How does a small protein hold on to a surface where oily rings lie among hydroxyls, backbone amides and charges of both signs? Covering the rings sheds water favorably, but any polar group buried along with them needs a new partner. This is the problem posed by our target, a bacterial thioredoxin-dependent peroxiredoxin.

The target's sequence: MTPETVRPPAVGTIAPDFTLQSTIGEPVTLSSFRGYTNVLVAFFPLAFSSTCTAELCDMGTEFDQFVGRGAKLLPVSVDSTYSLVEYKKKYNMPFEMLSDFKREASRAYGVLIEDRFYSNRAYFLVDKNGIVRWSHIEDNPGVKRGNRELLVAIDGLE

The starting binder, a 65-residue miniprotein: DSWFEKKLKKYPNAILDFDPEKDEGEISFFDKDLKLKETATVSRKDFLKYYEQYAKEMEKEWLAQ

Co-folded model of the target and the binder:
């Protein structure tokens, strides 16, 4: 019978929409990119952890590679907007980060670790039609993807 | 240091939130069954310090698996 647990969106399905506060002071809605740009939604568990910082700083170092492929990079965590602003500032990250403080997007994407109140590390590549074209969910939050794997996935859209 | 660590040993789940109007952080501690047990109000400086400490503690769990 149908389980009550939310499953991550399958490749080929419409990505669940969200509107989340961002580090630049304006809310960001995923569906606003429809018709304009591909989006890599990158869930991470907690700001200031060394694993998250290494991942996000690597993305920052090669930020031109994501922009050059026409992809919008949207890291998302359950951290408060204030915490993400301080995090972005401390490490000079060039991209917006989104605050899923209410855990609604993480739950809708099936990546919330319910007994810890934070999200697993997971990636969803959403095309200009709002369709998930590639995804990866880590087995535990201490594992991350390298930029090459993410960029290869983006290249696969064309 | 020892205050926050003692709370995490007793209540291993926390939600950390900041109120910019009051310039204060609020830390909510939950037991293993996710029931709210305590809240504490902290300064901006302590909030950021405890946040970094919390993230380090959670990461130890991830890396120990």
């Amino acid at each position: 019978m149908t389980p009550e647990t939310v499953r991550p969106p399958a490749v080929g399905t419409i990505a669940p929409d969200f509107t989340l506060q961002s580090t630049i002071g304006e809310p960001v809605t995923l569906s606003s990119f429809r018709g304009y740009t591909n989006v890599l939604v990158a869930f991470f568990p907690l700001a200031f952890s060394s694993t998250c910082t290494a991942e996000l700083c690597d993305m920052g170092t090669e930020f031109d590679q994501f922009v050059g492929r026409g992809a919008k990079l949207l890291p998302v965590s359950v951290d408060s907007t204030y915490s993400l602003v301080e995090y972005k500032k401390k490490y000079n990250m060039p991209f917006e980060m989104l605050s899923d403080f209410k855990r609604e997007a993480s739950r809708a994407y099936g990546v919330l670790i319910e007994d810890r109140f934070y999200s697993n590390r997971a990636y969803f590549l959403v095309d200009k039609n709002g369709i998930v074209r590639w995804s990866h969910i880590e087995d535990n939050p201490g594992v991350k993807r390298g930029n090459r794997e993410l960029l290869v996935a983006i290249d696969g859209l064309e | 240091d020892s205050w926050f660590e003692k709370k995490l040993k007793k209540y291993p789940n926390a939600i950390l939130d900041f109120d910019p109007e009051k310039d204060e952080g609020e830390i909510s501690f939950f037991d293993k069954d996710l029931k709210l047990k305590e809240t504490a109000t902290v300064s901006r400086k302590d909030f950021l310090k405890y946040y970094e400490q919390y993230a380090k503690e959670m990461e130890k769990e991830w890396l120990a698996q």

Every structure and outcome here is computed by a structural model, plausible but unverified by experiment.

The binder's first strand lies against target F101 and F117, while its second helix runs from target Y82 past the loop spanning P45 to S49. We compare each candidate with the reference, the best design so far. Substitutions always name binder residues.

Binder L16, on the first strand, grazes target S80 and F101. E52, on the second helix, rests on target F48 and forms a salt bridge with K90. What happens to binding if we go with L16->F + E52->K?

Prediction: It improves, and this becomes the reference. F16 still only grazes the same residues, while K52 keeps F48 but puts a positive charge near K90. Binder Y51 gains contact with target A47, as N13 loses F117 and A55 loses F48. These contacts do not explain the gain, and neither substitution can take the credit alone.

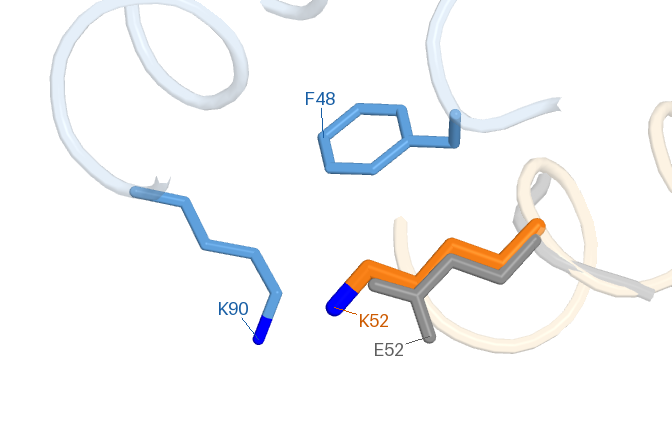
E52->K beside target F48 and K90, with the old side chain gray, the new one orange and target residues blue. Dashes in these pictures mark polar contacts in a single prediction; the text follows the consensus of the predictions, so the two can differ.

Binder L34, in a loop, lies against target D115 and F117, and the helix residue Y54 covers target L46. Should we consider L34->M + Y54->H a downgrade?

Prediction: Yes, a downgrade. M34 keeps only F117, H54 hardly reaches L46, and binder W62 loses L46 too, although N13 gains a hydrogen bond to the D115 backbone. Uncovering a hydrophobic leucine may be the cost, but the substitutions are not separated.

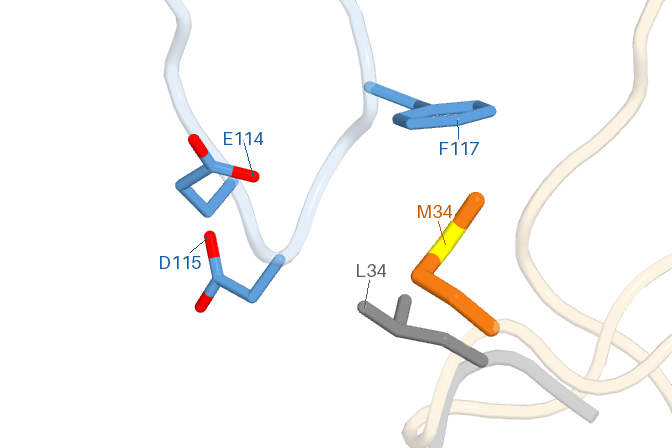
L34->M with target E114, D115 and F117.

Binder A55 sits on the helix against target S49. Is A55->S likely to make the binder stickier?

Prediction: No, likely unchanged, so the reference stands. The new hydroxyl hydrogen-bonds to the backbone of target A47 and S49, perhaps only repaying the cost of taking it out of water.

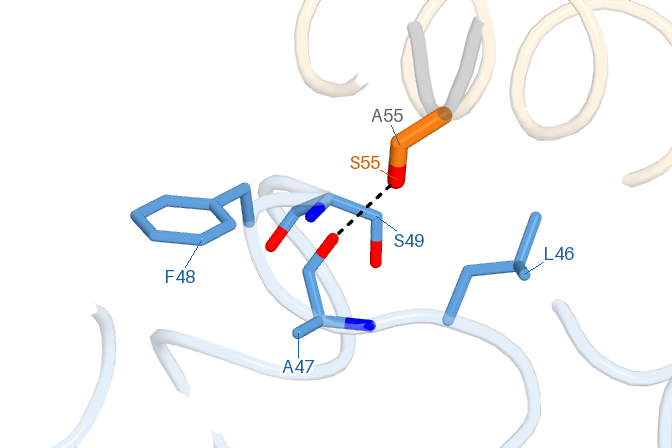
A55->S with target L46, A47, F48 and S49.

One turn along, binder E59 touches target S49 and S50 and hydrogen-bonds to the side chains and backbone of S50 and T51. What happens if we go with A55->S + E59->D, again replacing the alanine against S49?

Prediction: Binding improves, and both are carried forward. S55 makes its backbone bonds and leans on target F48 and S49. D59 bonds to the S49 and T51 hydroxyls and the S50 and T51 backbone. A carboxylate suits the exposed amides at the start of a target helix, and the shorter side chain may seat it more firmly. Since S55 alone changes little, D59 or the pairing is probably responsible.

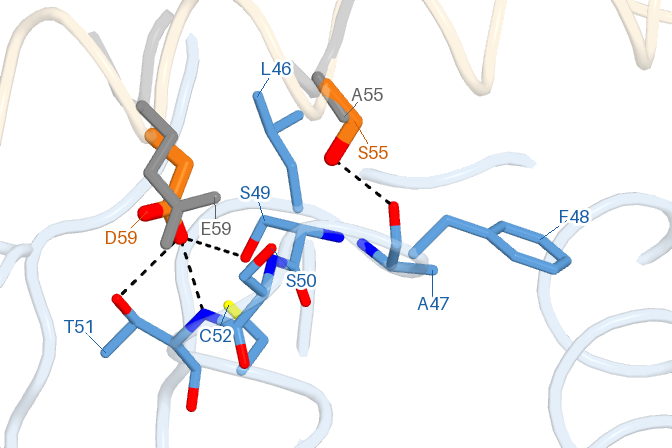
A55->S + E59->D along the target stretch from L46 to C52.

Binder F47, early in the helix, rests on target Y82, and the terminal Q65 brushes target N140. Would F47->Y + Q65->M be a step down?

Prediction: No, essentially a lateral move, and we leave it. Y47 keeps Y82 and hydrogen-bonds to target S80 and S83, and M65 settles against N140, but binder Y51 loses a bond to the A47 backbone. Added contacts at these exposed edges may be worth little.

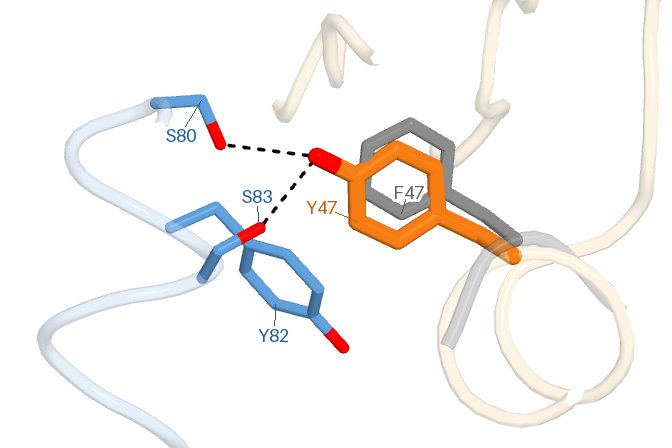
F47->Y with target S80, Y82 and S83.

On the first strand, binder I15 nestles among target F101, R103 and F117. Is I15->M likely to tighten the grip?

Prediction: No, likely a looser one. M15 touches the same residues, but binder N13 loses F117. Branched isoleucine favors strands and has less freedom to lose than methionine, which may account for the difference.

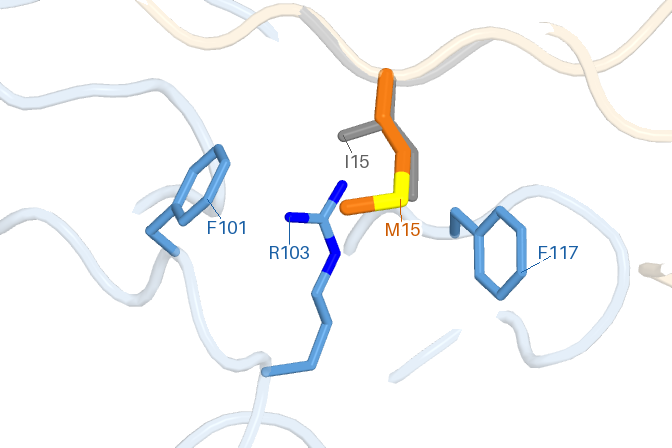
I15->M among target F101, R103 and F117.

Binder Y51, in mid-helix, contacts target A47, F48, D79 and S83, hydrogen-bonding to D79 and the A47 backbone. What does Y51->K do to binding?

Prediction: It improves, giving a new reference. K51 keeps F48 and forms a salt bridge with D79. The other tyrosine contacts go, as do backbone bonds from binder N13 to D115 and S55 to S49. Lysine plausibly suits both neighbors, offering hydrocarbon to the ring and a compact charge to the acid.

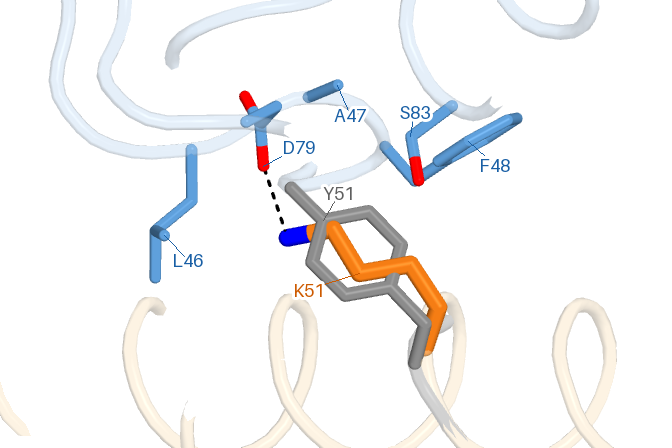
Y51->K with target L46, A47, F48, D79 and S83.

Return to binder L34, against target D115 and F117. Should L34->F count as a downgrade?

Prediction: Yes, a large one. The modelled binder sits differently, with F34 against target S50, T53, A54 and Y91, and binder F30 off F117. A bulky, rigid ring may not fit where the leucine sat.

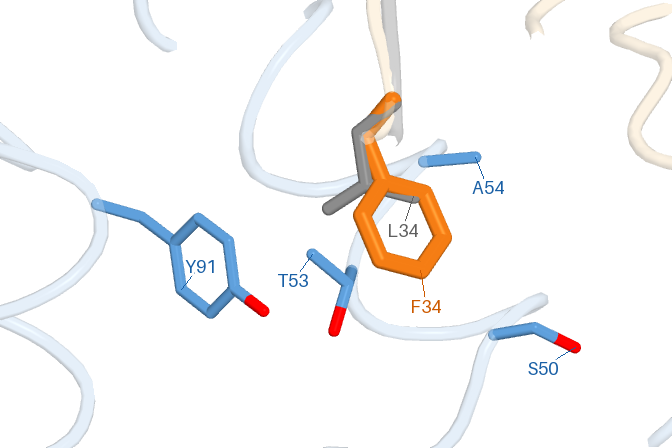
L34->F with target S50, T53, A54 and Y91, the old binder laid onto the new pose.

Binder M58 lies on target L46 and Y118, while D59 holds the hydroxyls and amides of S49 to T51. Is M58->Y + D59->T likely to make the binder stickier?

Prediction: No, likely far less sticky. No reliable bound arrangement emerges, so we have no new contacts to read. Crowding by tyrosine, loss of the carboxylate, or both could be responsible.

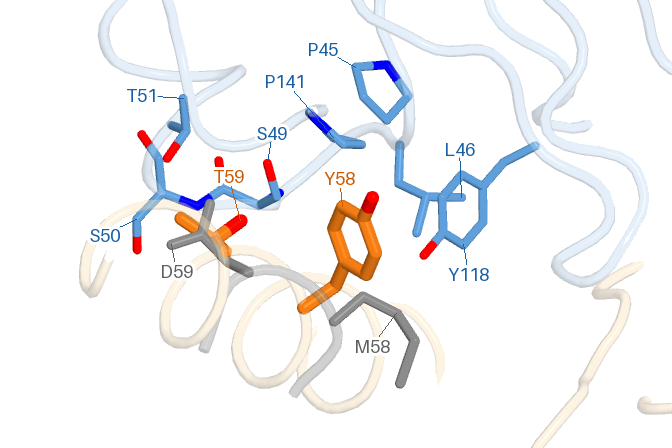
M58->Y + D59->T laid onto the earlier design's pose, near target L46, S49, S50, T51 and Y118.

Binder L34 still lies against target D115 and F117. What happens if we go with L34->K?

Prediction: Binding improves, and K34 joins the reference. It keeps both contacts, while binder N13 regains its bond to the D115 backbone and the W62 backbone bonds to target N140. Lysine is slimmer than phenylalanine and, unlike methionine, brings a positive charge toward acidic E114 and D115. That may help, though no salt bridge appears.

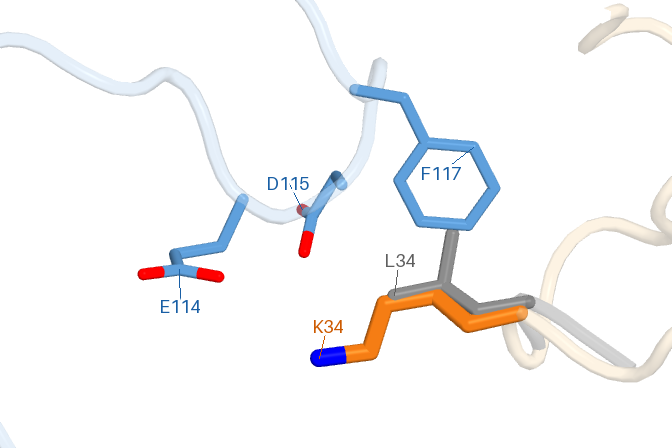
L34->K with target E114, D115 and F117.

Binder L48, on the helix, touches target Y82 and E86. Is the L48->I variant a downgrade?

Prediction: No, a sideways move, not kept. I48 touches the same residues, and binder K52 now lies against K90. This spot seems to accept either branching pattern.

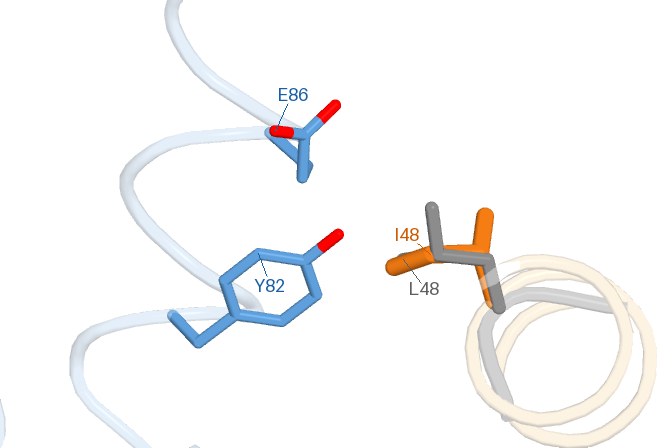
L48->I with target Y82 and E86.

Binder P12, in the loop before the first strand, just reaches target R116. Is P12->E likely to strengthen the hold?

Prediction: No, likely unchanged, so proline stays. E12 makes a salt bridge and a backbone hydrogen bond with R116. Water competes well for exposed charges, and losing proline's rigidity may offset any gain.

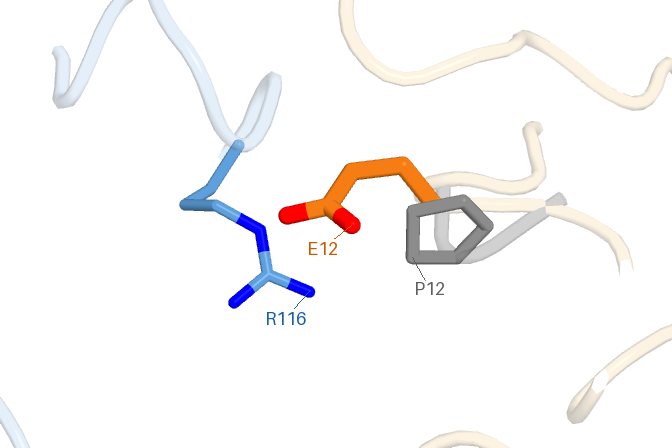
P12->E beside target R116.

Binder K51 leans on target F48 and pairs with D79. What happens to binding with K51->R?

Prediction: It gets weaker. R51 keeps both contacts, adding target L46 and a bond to the A47 backbone. But binder D59 loses its hold on T51, while picking up the S50 hydroxyl. The larger head group may shift the helix, so that a local gain is paid for two turns away.

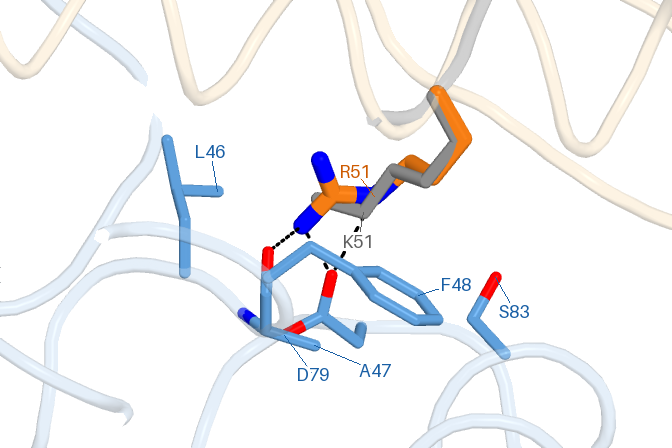
K51->R with target L46, A47, F48, D79 and S83.

Binder F30, on the second strand, rests against target F117. Should we regard F30->E as a downgrade?

Prediction: Yes, a downgrade. E30 finds no lasting partner, binder N13 loses F117, W62 loses its bond to N140, and K34 comes near the like-charged target R107. A carboxylate is presumably poor cover for an aromatic ring.

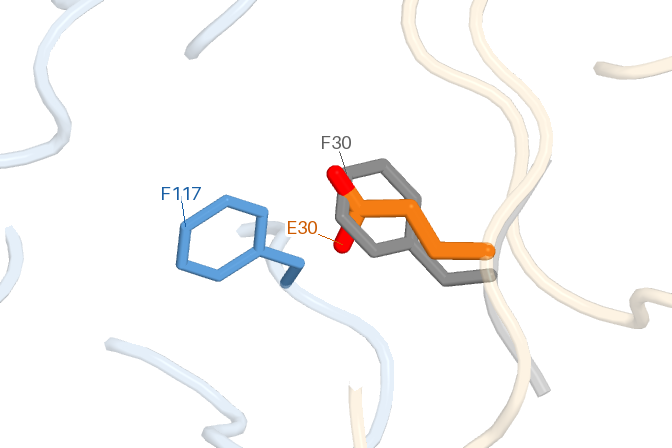
F30->E beside target F117.

Binder F47 also rests against a ring, target Y82. Is F47->N likely to make the binder stickier?

Prediction: No, likely unchanged, and we do not adopt it. N47 makes no lasting contact, and binder L48 shifts from Y82 to target F48. Together with the tyrosine candidate, this suggests that position 47 carries little load.

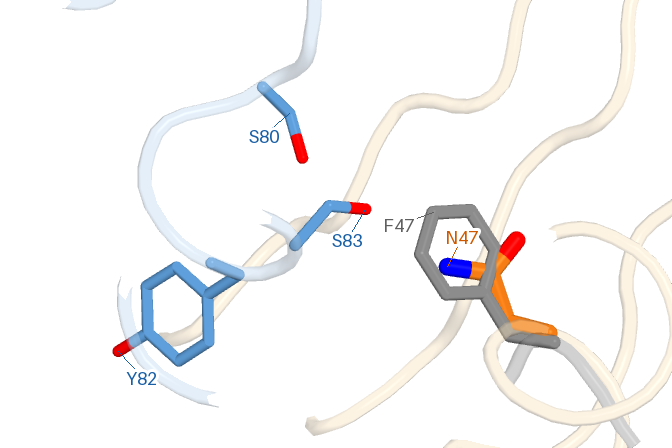
F47->N with target S80, Y82 and S83.

Late in the helix, binder E61 forms a salt bridge with target R116. What happens if we go with E61->A?

Prediction: Nothing really; binding is roughly unchanged and the reference stands. A61 leaves the interface, while binder L63 comes against target G142. As at position 12, pairing with R116 seems to earn little, though alanine's liking for helices could mask a loss.

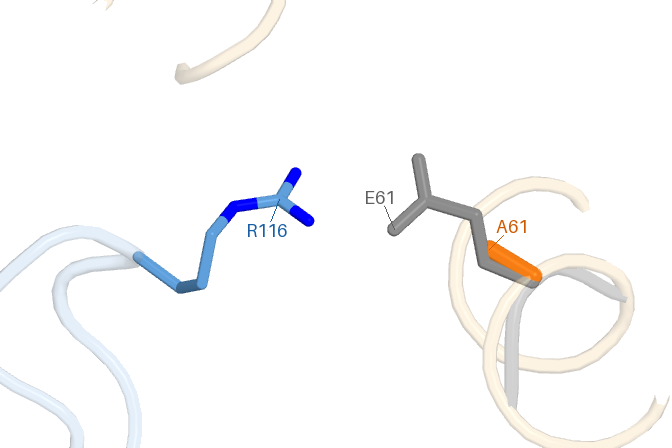
E61->A beside target R116.

Binder F30 covers target F117, and L63, near the helix's end, skims target T51 and G142. Would F30->Y + L63->Q be a downgrade?

Prediction: No, essentially a lateral move, and it is not kept. Y30 stays on F117, while Q63 hydrogen-bonds to T51 and the G142 backbone. Retaining the ring probably preserves what matters at position 30, and the new bonds bring no evident net gain.

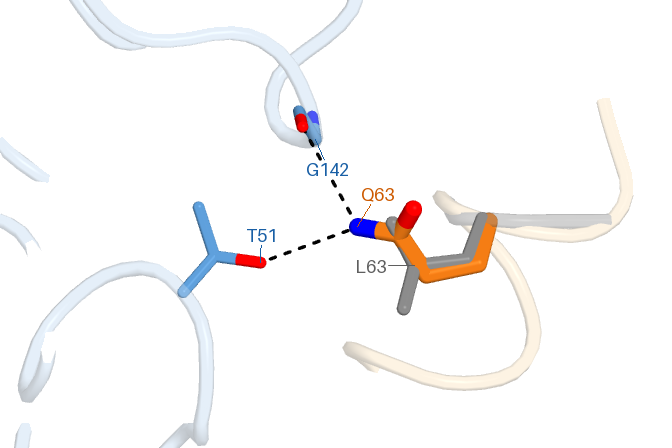
L63->Q with target T51 and G142.

The best design overall carries L16->F + L34->K + Y51->K + E52->K + A55->S + E59->D. It is predicted to bind far better than the start, with a confidently modelled interface.

Its sequence: DSWFEKKLKKYPNAIFDFDPEKDEGEISFFDKDKKLKETATVSRKDFLKYKKQYSKEMDKEWLAQ

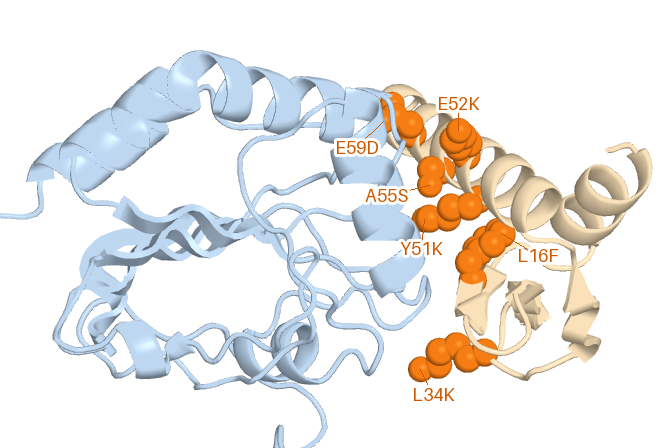
The final complex, with the target pale blue, the binder pale orange and side chains that differ from the start as orange spheres.

So what does this target want? Around target F101 and F117, the predictions favor isoleucine at binder position 15, an aromatic ring at 30 and lysine at 34. Along the helix they favor lysine at 51 for target F48 and D79, and aspartate at 59 for S49 to T51, tested alongside serine at 55. Binder Y54, M58 and W62 cover target L46, with W62 also reaching P45, Y118 and P141, though none is tested alone. F16 and K52 help as a pair, for unclear reasons.

The predictions disfavor methionine at 15, glutamate at 30, phenylalanine at 34 and arginine at 51, as well as the pairs L34->M + Y54->H and M58->Y + D59->T. Positions 12, 47, 48, 61, 63 and 65 tolerate the substitutions tried, and extra polar bonds at these edges bring no predicted reward.